Designing a minibinder against Echinococcus elongation factor 1

The target was eukaryotic translation elongation factor 1 from Echinococcus, and the sequence used may represent just one domain of the protein. The site was a largely helical surface, mixing aromatic and aliphatic side chains with polar ones, together with the nearby amino terminus. All structures here were modeled, and every effect on binding is a prediction drawn from them, not a measurement.

Target sequence: MVSADLETLNILSLENPSLRATNDYEKALTYQYLEWKQKFVGFSGNKANQKSQLTALSEDLMSRVFLTGNSLKGIDIVIARCIEDHLFGMSFDEKEKLCGALRWYTLVQKLYPSLMFVPFQRTKIY

Starting binder, 68 residues: SSEWEKKVIKMANTGAGNLREVLEEVAENAEDPEIKELAKKGIKYYEKSYAKAMEYLLKISRIIEEKQ

A model of the two together, with the target as the first chain:
């Protein structure tokens, strides 16, 4: 499943120990989103299924600041990198349907600026 | 340690494998009632929350390691 992703999480934790999952709850959520990533990547070429996975992610993030709770962890960075190109390519209307994910991504990107900036502002004239 | 104990420890450390199948194997084969109950709770939550089911697996792994 995720030996490369586990390696990335370990490297991130060595560079910044605050990114390490510290308890069973955070570790379990880390594994949940690694499974989510595997499924999302497995839907490459299927835009409807990938959008459905992004919707589920966004709904999770309506109730949590970060994927594992109130603190930025390595899994936030891994997932943000997984989806940054997809978010960048979306229209404003598509992004509006993913507001939990967009707020979360913007916060993670500010804290980890090597991630791509993704604009999200209203430009429609009615 | 038994085969099911090895599978639990591997999953707890790597996330690799099928969480539902590991929990089902534990529920069927563990003798300790506390471990069996934790596995059944994990199965109950599996379709609703992977993380919740994984938390039960992580608790089982600690019980196994404490007995060794």
């Amino acid at each position: 499943m995720v030996s490369a992703d586990l390696e990335t999480l370990n490297i991130l934790s060595l560079e910044n120990p605050s990114l390490r999952a510290t308890n069973d709850y955070e570790k379990a959520l880390t594994y949940q989103y690694l499974e989510w990533k595997q499924k999302f990547v497995g839907f490459s070429g299927n835009k409807a299924n990938q959008k459905s996975q992004l919707t589920a992610l966004s709904e999770d993030l309506m109730s949590r600041v970060f994927l594992t709770g109130n603190s930025l962890k390595g899994i936030d960075i891994v997932i943000a990198r997984c989806i940054e190109d997809h978010l960048f390519g979306m229209s404003f209307d598509e992004k509006e349907k993913l507001c939990g994910a967009l707020r979360w991504y913007t916060l993670v990107q500010k804290l980890y600026p090597s991630l791509m900036f993704v604009p999200f502002q209203r430009t429609k004239i009615y | 340690s038994s085969e099911w104990e090895k599978k639990v420890i591997k999953m707890a450390n790597t996330g690799a494998g099928n969480l539902r199948e590991v929990l089902e194997e534990v529920a069927e084969n563990a003798e300790d009632p506390e471990i069996k109950e934790l596995a059944k709770k994990g199965i109950k939550y599996y379709e609703k929350s992977y993380a919740k089911a994984m938390e039960y697996l992580l608790k089982i792994s600690r019980i196994i390691e404490e007995k060794q």

The starting binder laid its fourth helix along the target helix running from Asp24 to Gln38. Binder Tyr50 packed against target Tyr31, Gln32 and Glu35, and binder Ala51 against target Ala28, Leu29 and Gln32. Further along, binder Met54, Glu55 and Leu58 covered target Asp24, Tyr25, Lys27, Ala28 and Tyr31 between them, and binder Arg62 formed a salt bridge with target Asp24. In the binder's first helix, the backbone of Ala12 hydrogen-bonded to target Lys27 and Tyr31, and that of Asn13 to Tyr31.

Each variant carried substitutions in the binder and was compared with the baseline, the best design up to that point.

Changing Tyr50 to Phe was predicted to impair binding. The ring still packed on target Tyr31, Gln32 and Glu35, and the backbone bond to Gln32 survived, although binder Ala12 lost its bond to target Lys27. The missing hydroxyl may have suited these polar surroundings, but it had no identified bond of its own, so the contacts explained little.

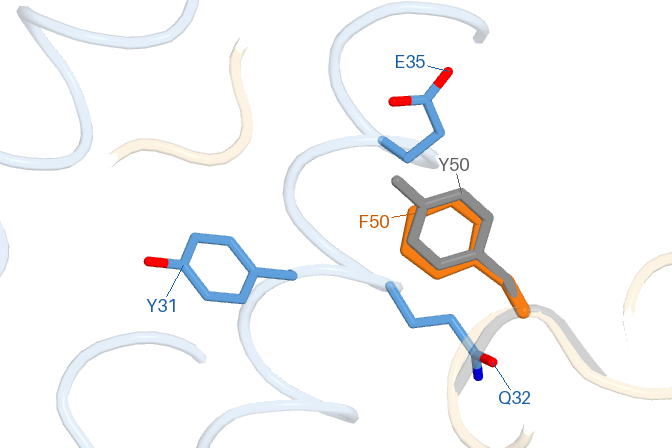
Tyr50 to Phe beside target Tyr31, Gln32 and Glu35, with the old side chain in gray, the new one in orange and target residues in blue. Dashes in these pictures mark polar contacts in a single prediction; only those that persist from model to model count as bonds in the text.

With Gly15 to Tyr and Lys59 to Gln together, predicted affinity rose sharply. Gly15, in the loop after the first helix, had only grazed the target. Tyrosine packed against target Leu6, Tyr31, Leu34 and Glu35, and hydrogen-bonded to the side chain and backbone of Glu35. Lys59 had brushed target Asp24, Gln59 made no lasting contact, and binder Asn13 lost its bond to target Tyr31. The tyrosine was the likelier contributor, though this variant could not separate the effects. Both substitutions entered the baseline.

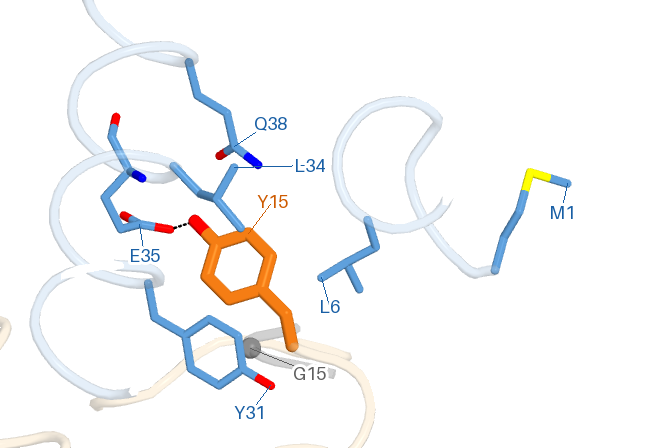
Gly15 to Tyr, with target Leu6, Tyr31, Leu34, Glu35 and Gln38.

The pair Tyr50 to Arg and Met54 to Asn gave a far poorer predicted binder, which could not be placed reliably on the target. Tyr50 and Met54 had both rested against target Tyr31, with Met54 also covering Ala28. Polar replacements probably stripped this patch of its nonpolar cover, though the loss could not be assigned to either alone.

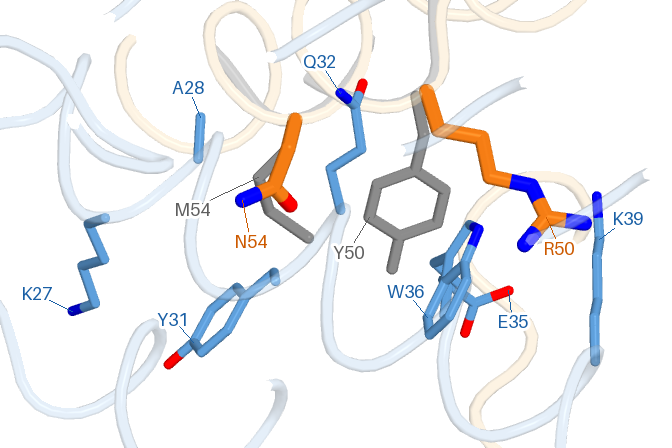
Tyr50 to Arg and Met54 to Asn, laid onto the baseline pose near target Ala28, Tyr31, Gln32 and Glu35.

A variant combining Tyr50 to His with Leu58 to Phe was predicted to bind much worse. Histidine packed on and hydrogen-bonded to target Glu35 but left Tyr31 and Gln32, while Phe58 kept the leucine's contacts with target Asp24 and Lys27 and added Ala28. Binder Met11 and Leu19 now touched target Tyr31, Ala12 lost its backbone bonds, and Tyr15 exchanged the backbone of target Glu35 for that of Lys27. The interface seemed to have shifted, and either substitution could have been responsible.

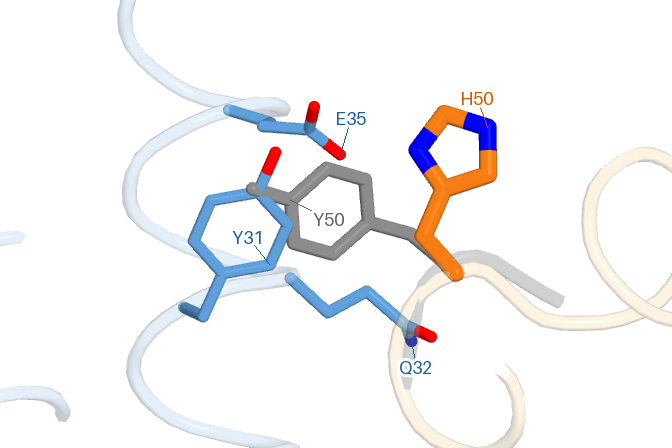
Tyr50 to His, with target Tyr31, Gln32 and Glu35.

Ala12 to Gly left predicted binding essentially unchanged, and the baseline kept alanine. This first-helix residue bonded to target Lys27 and Tyr31 through its backbone, which glycine did equally well. The methyl group apparently added little.

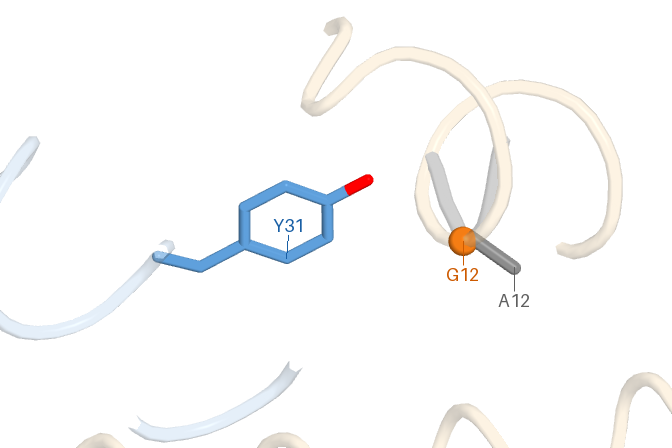
Ala12 to Gly beside target Tyr31.

Replacing Glu55 with Tyr was predicted to improve binding. In the baseline, this fourth-helix glutamate made only glancing contact with target Asp24, Tyr25 and Ala28. Tyrosine packed on Asp24 and Tyr25, and binder Leu58 gained contact with target Ala28. A broad ring plausibly covered this end of the site better, while removing a negative charge near Asp24. Tyr55 was carried forward.

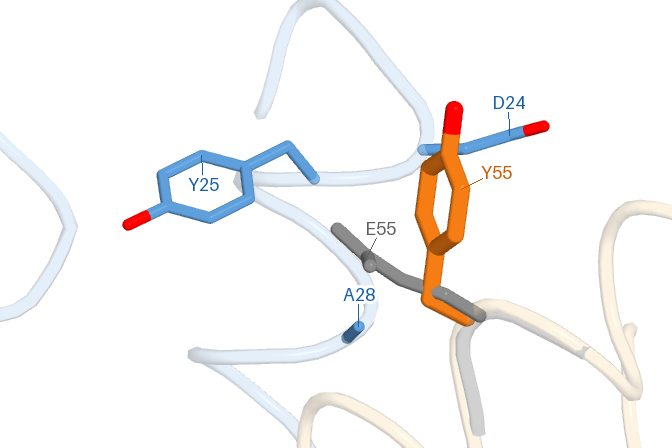
Glu55 to Tyr, with target Asp24, Tyr25 and Ala28.

Thr14 to Phe produced a better predicted binder and became part of the baseline. At the end of the first helix, threonine had scarcely reached target Leu6 and Tyr31. Phenylalanine packed on target Val2, a contact that binder Tyr15 gave up. The larger side chain may have offered a better nonpolar surface to the target's amino terminus.

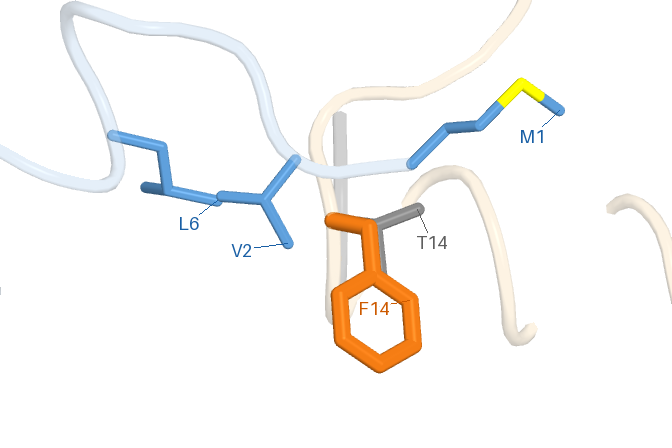
Thr14 to Phe, with target Met1, Val2 and Leu6.

When Tyr55 was changed to Asp, predicted affinity fell steeply, and the model gave no dependable placement. Aspartate lacked the ring that had lain on target Asp24 and Tyr25, and would bring a carboxylate near that of Asp24. Earlier baselines had accommodated glutamate here, however, so charge alone was an incomplete explanation. Aspartate's shorter reach and poor fit to helices may also have mattered.

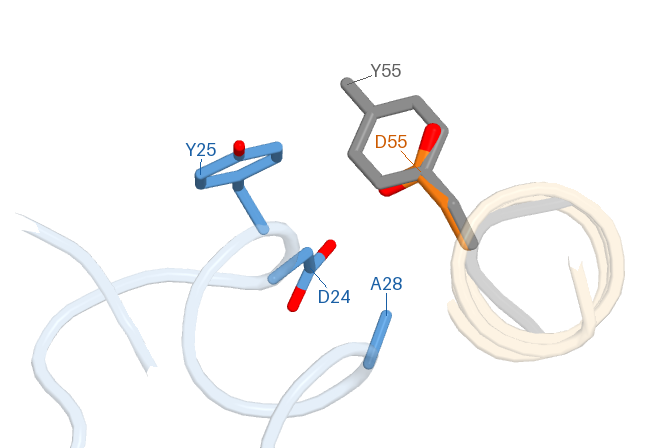
Tyr55 to Asp, laid onto the baseline pose beside target Asp24, Tyr25 and Ala28.

The Tyr15 to Phe variant was predicted to bind worse. Its ring stayed against target Tyr31, Leu34 and Glu35 and touched Leu6 in place of Gln38, but the hydrogen bonds to Glu35 disappeared. Since only the hydroxyl had been removed, those bonds probably added something beyond ring packing.

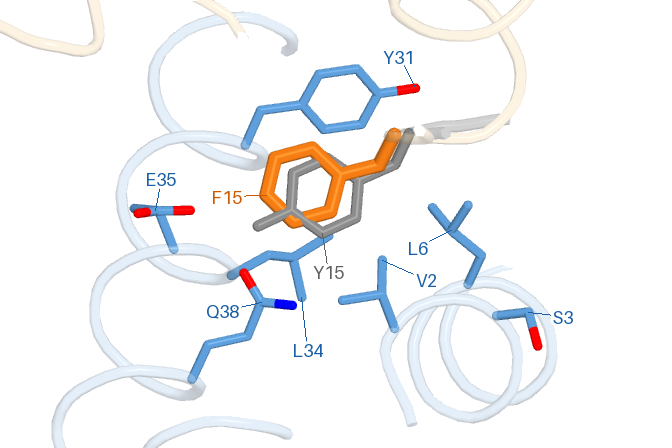
Tyr15 to Phe, with target Leu6, Tyr31, Leu34, Glu35 and Gln38.

Tyr50 to Gln was predicted to impair binding severely. Glutamine retained packing only on target Glu35, losing Tyr31 and Gln32. Binder Ala12 lost its backbone bonds, and binder Tyr15 left the backbone of target Glu35 for that of Lys27, also touching Leu6 and Thr30. This resembled the rearrangement in the histidine variant, suggesting that a large ring at position 50 helped keep the whole interface in register.

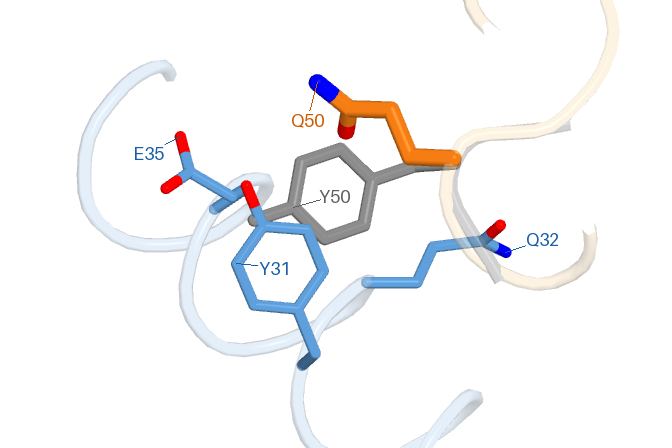
Tyr50 to Gln, with target Tyr31, Gln32 and Glu35.

Introducing Tyr55 to Arg along with Leu58 to Asn made a much poorer predicted binder, with no trustworthy docked arrangement. The original residues had covered target Asp24, Tyr25, Lys27 and Ala28. Arginine might in principle have paired with Asp24, but any such benefit apparently failed to offset the lost packing. The individual effects remained unresolved.

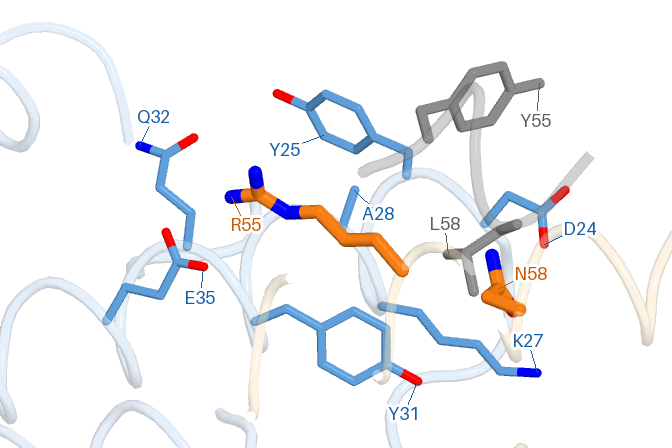
Tyr55 to Arg and Leu58 to Asn, with target Asp24, Tyr25, Lys27 and Ala28.

Predicted affinity dropped greatly with Tyr15 to Ser. Serine held no persistent contact where tyrosine had met target Tyr31, Leu34, Glu35 and Gln38. Binder Phe14 picked up target Tyr31, while binder Tyr50 lost its backbone bond to target Gln32. A hydroxyl seemed useful at position 15 only with a ring to carry it to Glu35 and pack along the way.

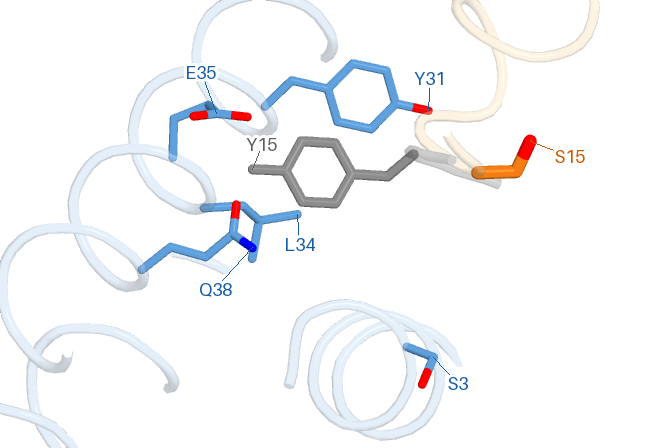
Tyr15 to Ser, with target Tyr31, Leu34, Glu35 and Gln38.

The Phe14 to Tyr variant was predicted to bind about as well as the baseline, which retained phenylalanine. Packing on target Val2 gave way to light contact with Val2, Leu6 and Tyr31. Either ring thus seemed acceptable, and close contact with Val2 probably did not fully explain the earlier gain over threonine.

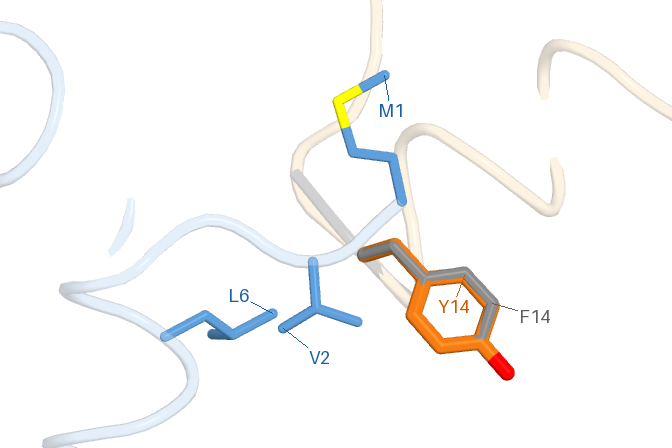
Phe14 to Tyr, with target Met1, Val2 and Leu6.

Ala51 to Arg caused a large fall in predicted affinity, and the binder's position became uncertain. Alanine had sat against target Ala28, Leu29 and Gln32, with its backbone bonded to Gln32. Where helices approach this closely, a long charged side chain probably has nowhere to go.

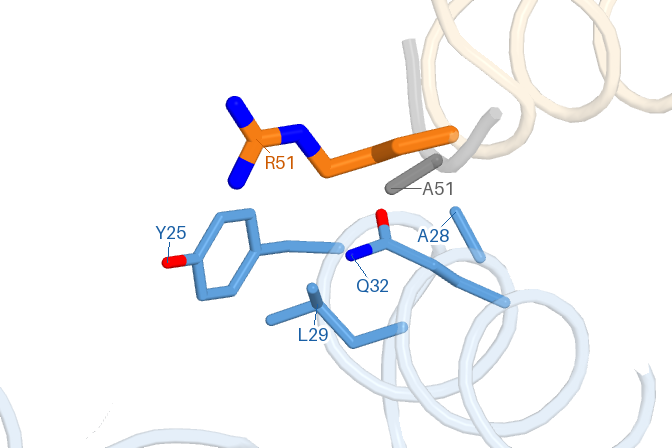
Ala51 to Arg, with target Tyr25, Ala28, Leu29 and Gln32.

Substituting Asp for Asn13 made no appreciable difference to predicted binding, and asparagine stayed. Both residues only skimmed target Leu6, Lys27 and Tyr31 from the first helix. The new charge formed no salt bridge with Lys27, consistent with a peripheral position.

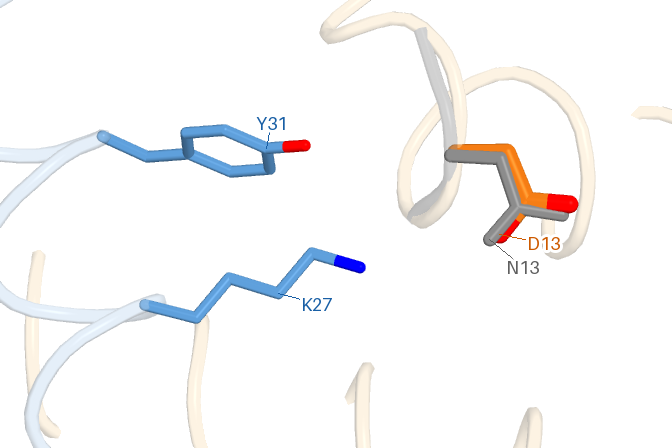
Asn13 to Asp, with target Lys27 and Tyr31.

Tyr15 to Leu, combined with Tyr55 to Glu, was predicted to bind far worse, and no credible binding geometry emerged. Leucine could not reproduce the hydrogen bonds to target Glu35, and glutamate restored the residue that tyrosine had bettered beside target Asp24 and Tyr25. Both ends of the interface were probably weakened, in unknown proportions.

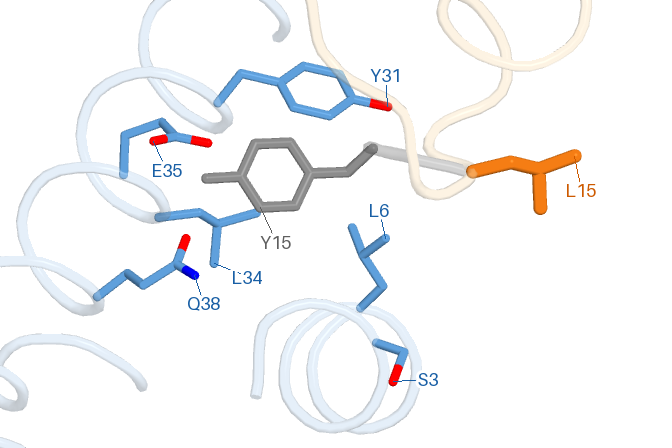
Tyr15 to Leu, with target Leu6, Tyr31, Leu34, Glu35 and Gln38.

The Ala51 to Ser variant was a far poorer predicted binder and could not be docked with confidence. Serine is only slightly larger than alanine, but it would press a polar hydroxyl toward target Ala28 and Leu29, and it favors helices less. Taken with arginine, this suggested that position 51 needed to be both small and nonpolar.

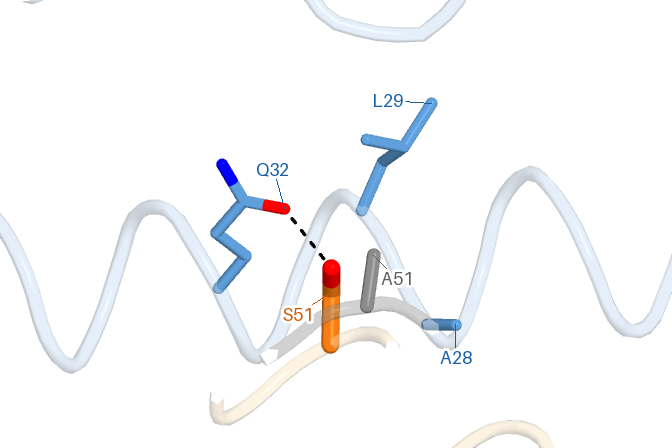
Ala51 to Ser, with target Ala28, Leu29 and Gln32.

Making Tyr50 to Pro and Tyr55 to Glu together was predicted to impair binding greatly. The binder adopted a different pose, with Pro50 against target Lys110 and Glu55 against target Asn70, in place of the tyrosines' contacts along the original site. Both rings were gone, and proline may also have distorted the fourth helix, so no single cause could be identified.

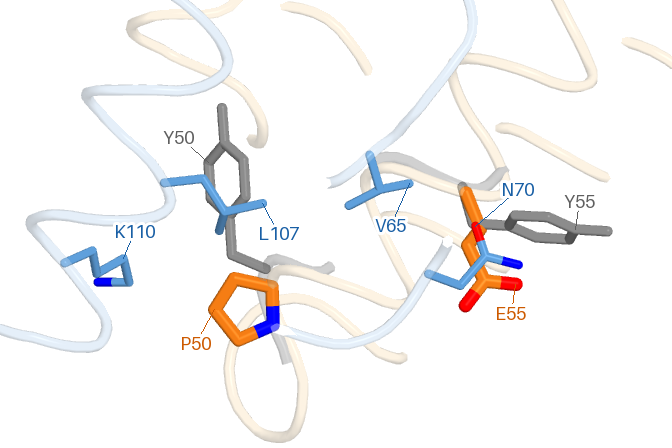
Tyr50 to Pro and Tyr55 to Glu, with the baseline laid onto the variant's pose near target Val65, Asn70, Leu107 and Lys110.

After Met54 was changed to Glu, predicted affinity fell heavily and the model settled on no reliable complex. Methionine had covered target Ala28 and Tyr31 at the center of the site. Burying a carboxylate there without a partner would be costly, an inference that also fit the earlier variant containing Asn54.

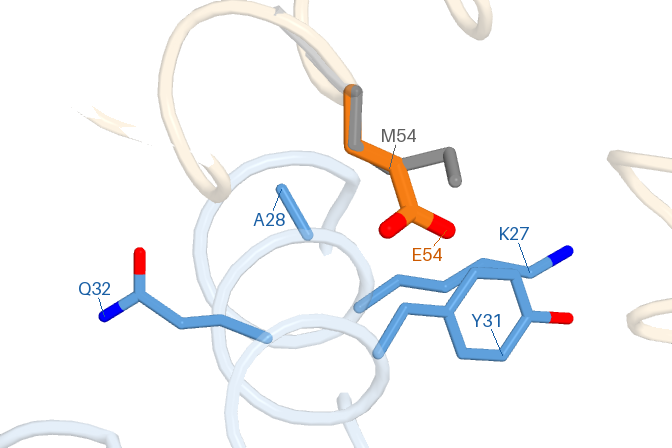
Met54 to Glu, laid onto the baseline pose beside target Lys27, Ala28, Tyr31 and Gln32.

The best design overall carried Thr14 to Phe, Gly15 to Tyr, Glu55 to Tyr and Lys59 to Gln. It was predicted to bind far better than the starting design, through a confidently modeled interface in which binder Gln59 also hydrogen-bonded to target Asp24.

Final binder: SSEWEKKVIKMANFYAGNLREVLEEVAENAEDPEIKELAKKGIKYYEKSYAKAMYYLLQISRIIEEKQ

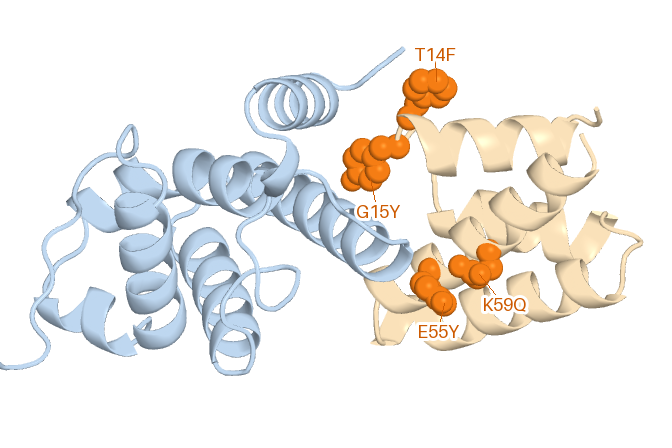
The whole final complex, with the target in pale blue, the binder in pale orange and side chains that differ from the start as orange spheres.

The predictions favored a binder with a close-fitting nonpolar center and aromatic rings around it. At the center, they favored a small Ala51 against target Ala28 and Leu29, and a hydrophobic Met54 over target Ala28 and Tyr31. Tyrosine was preferred at binder position 15, where it packed on target Tyr31 and Leu34 and hydrogen-bonded to Glu35, at position 50 across target Tyr31, Gln32 and Glu35, and at position 55 beside target Asp24 and Tyr25. Either phenylalanine or tyrosine served at position 14, near the target's amino terminus.

Binder Leu58, Gln59 and Arg62 completed the interface around target Asp24, though none was tested alone. Binder Ala12 contributed through its backbone and tolerated glycine, and position 13 tolerated aspartate. The predictions argued against bulk or polarity at position 51, a negative charge at position 54, and trading the tyrosines for smaller or charged side chains. At positions 15 and 50, even giving up the hydroxyl was predicted to cost affinity.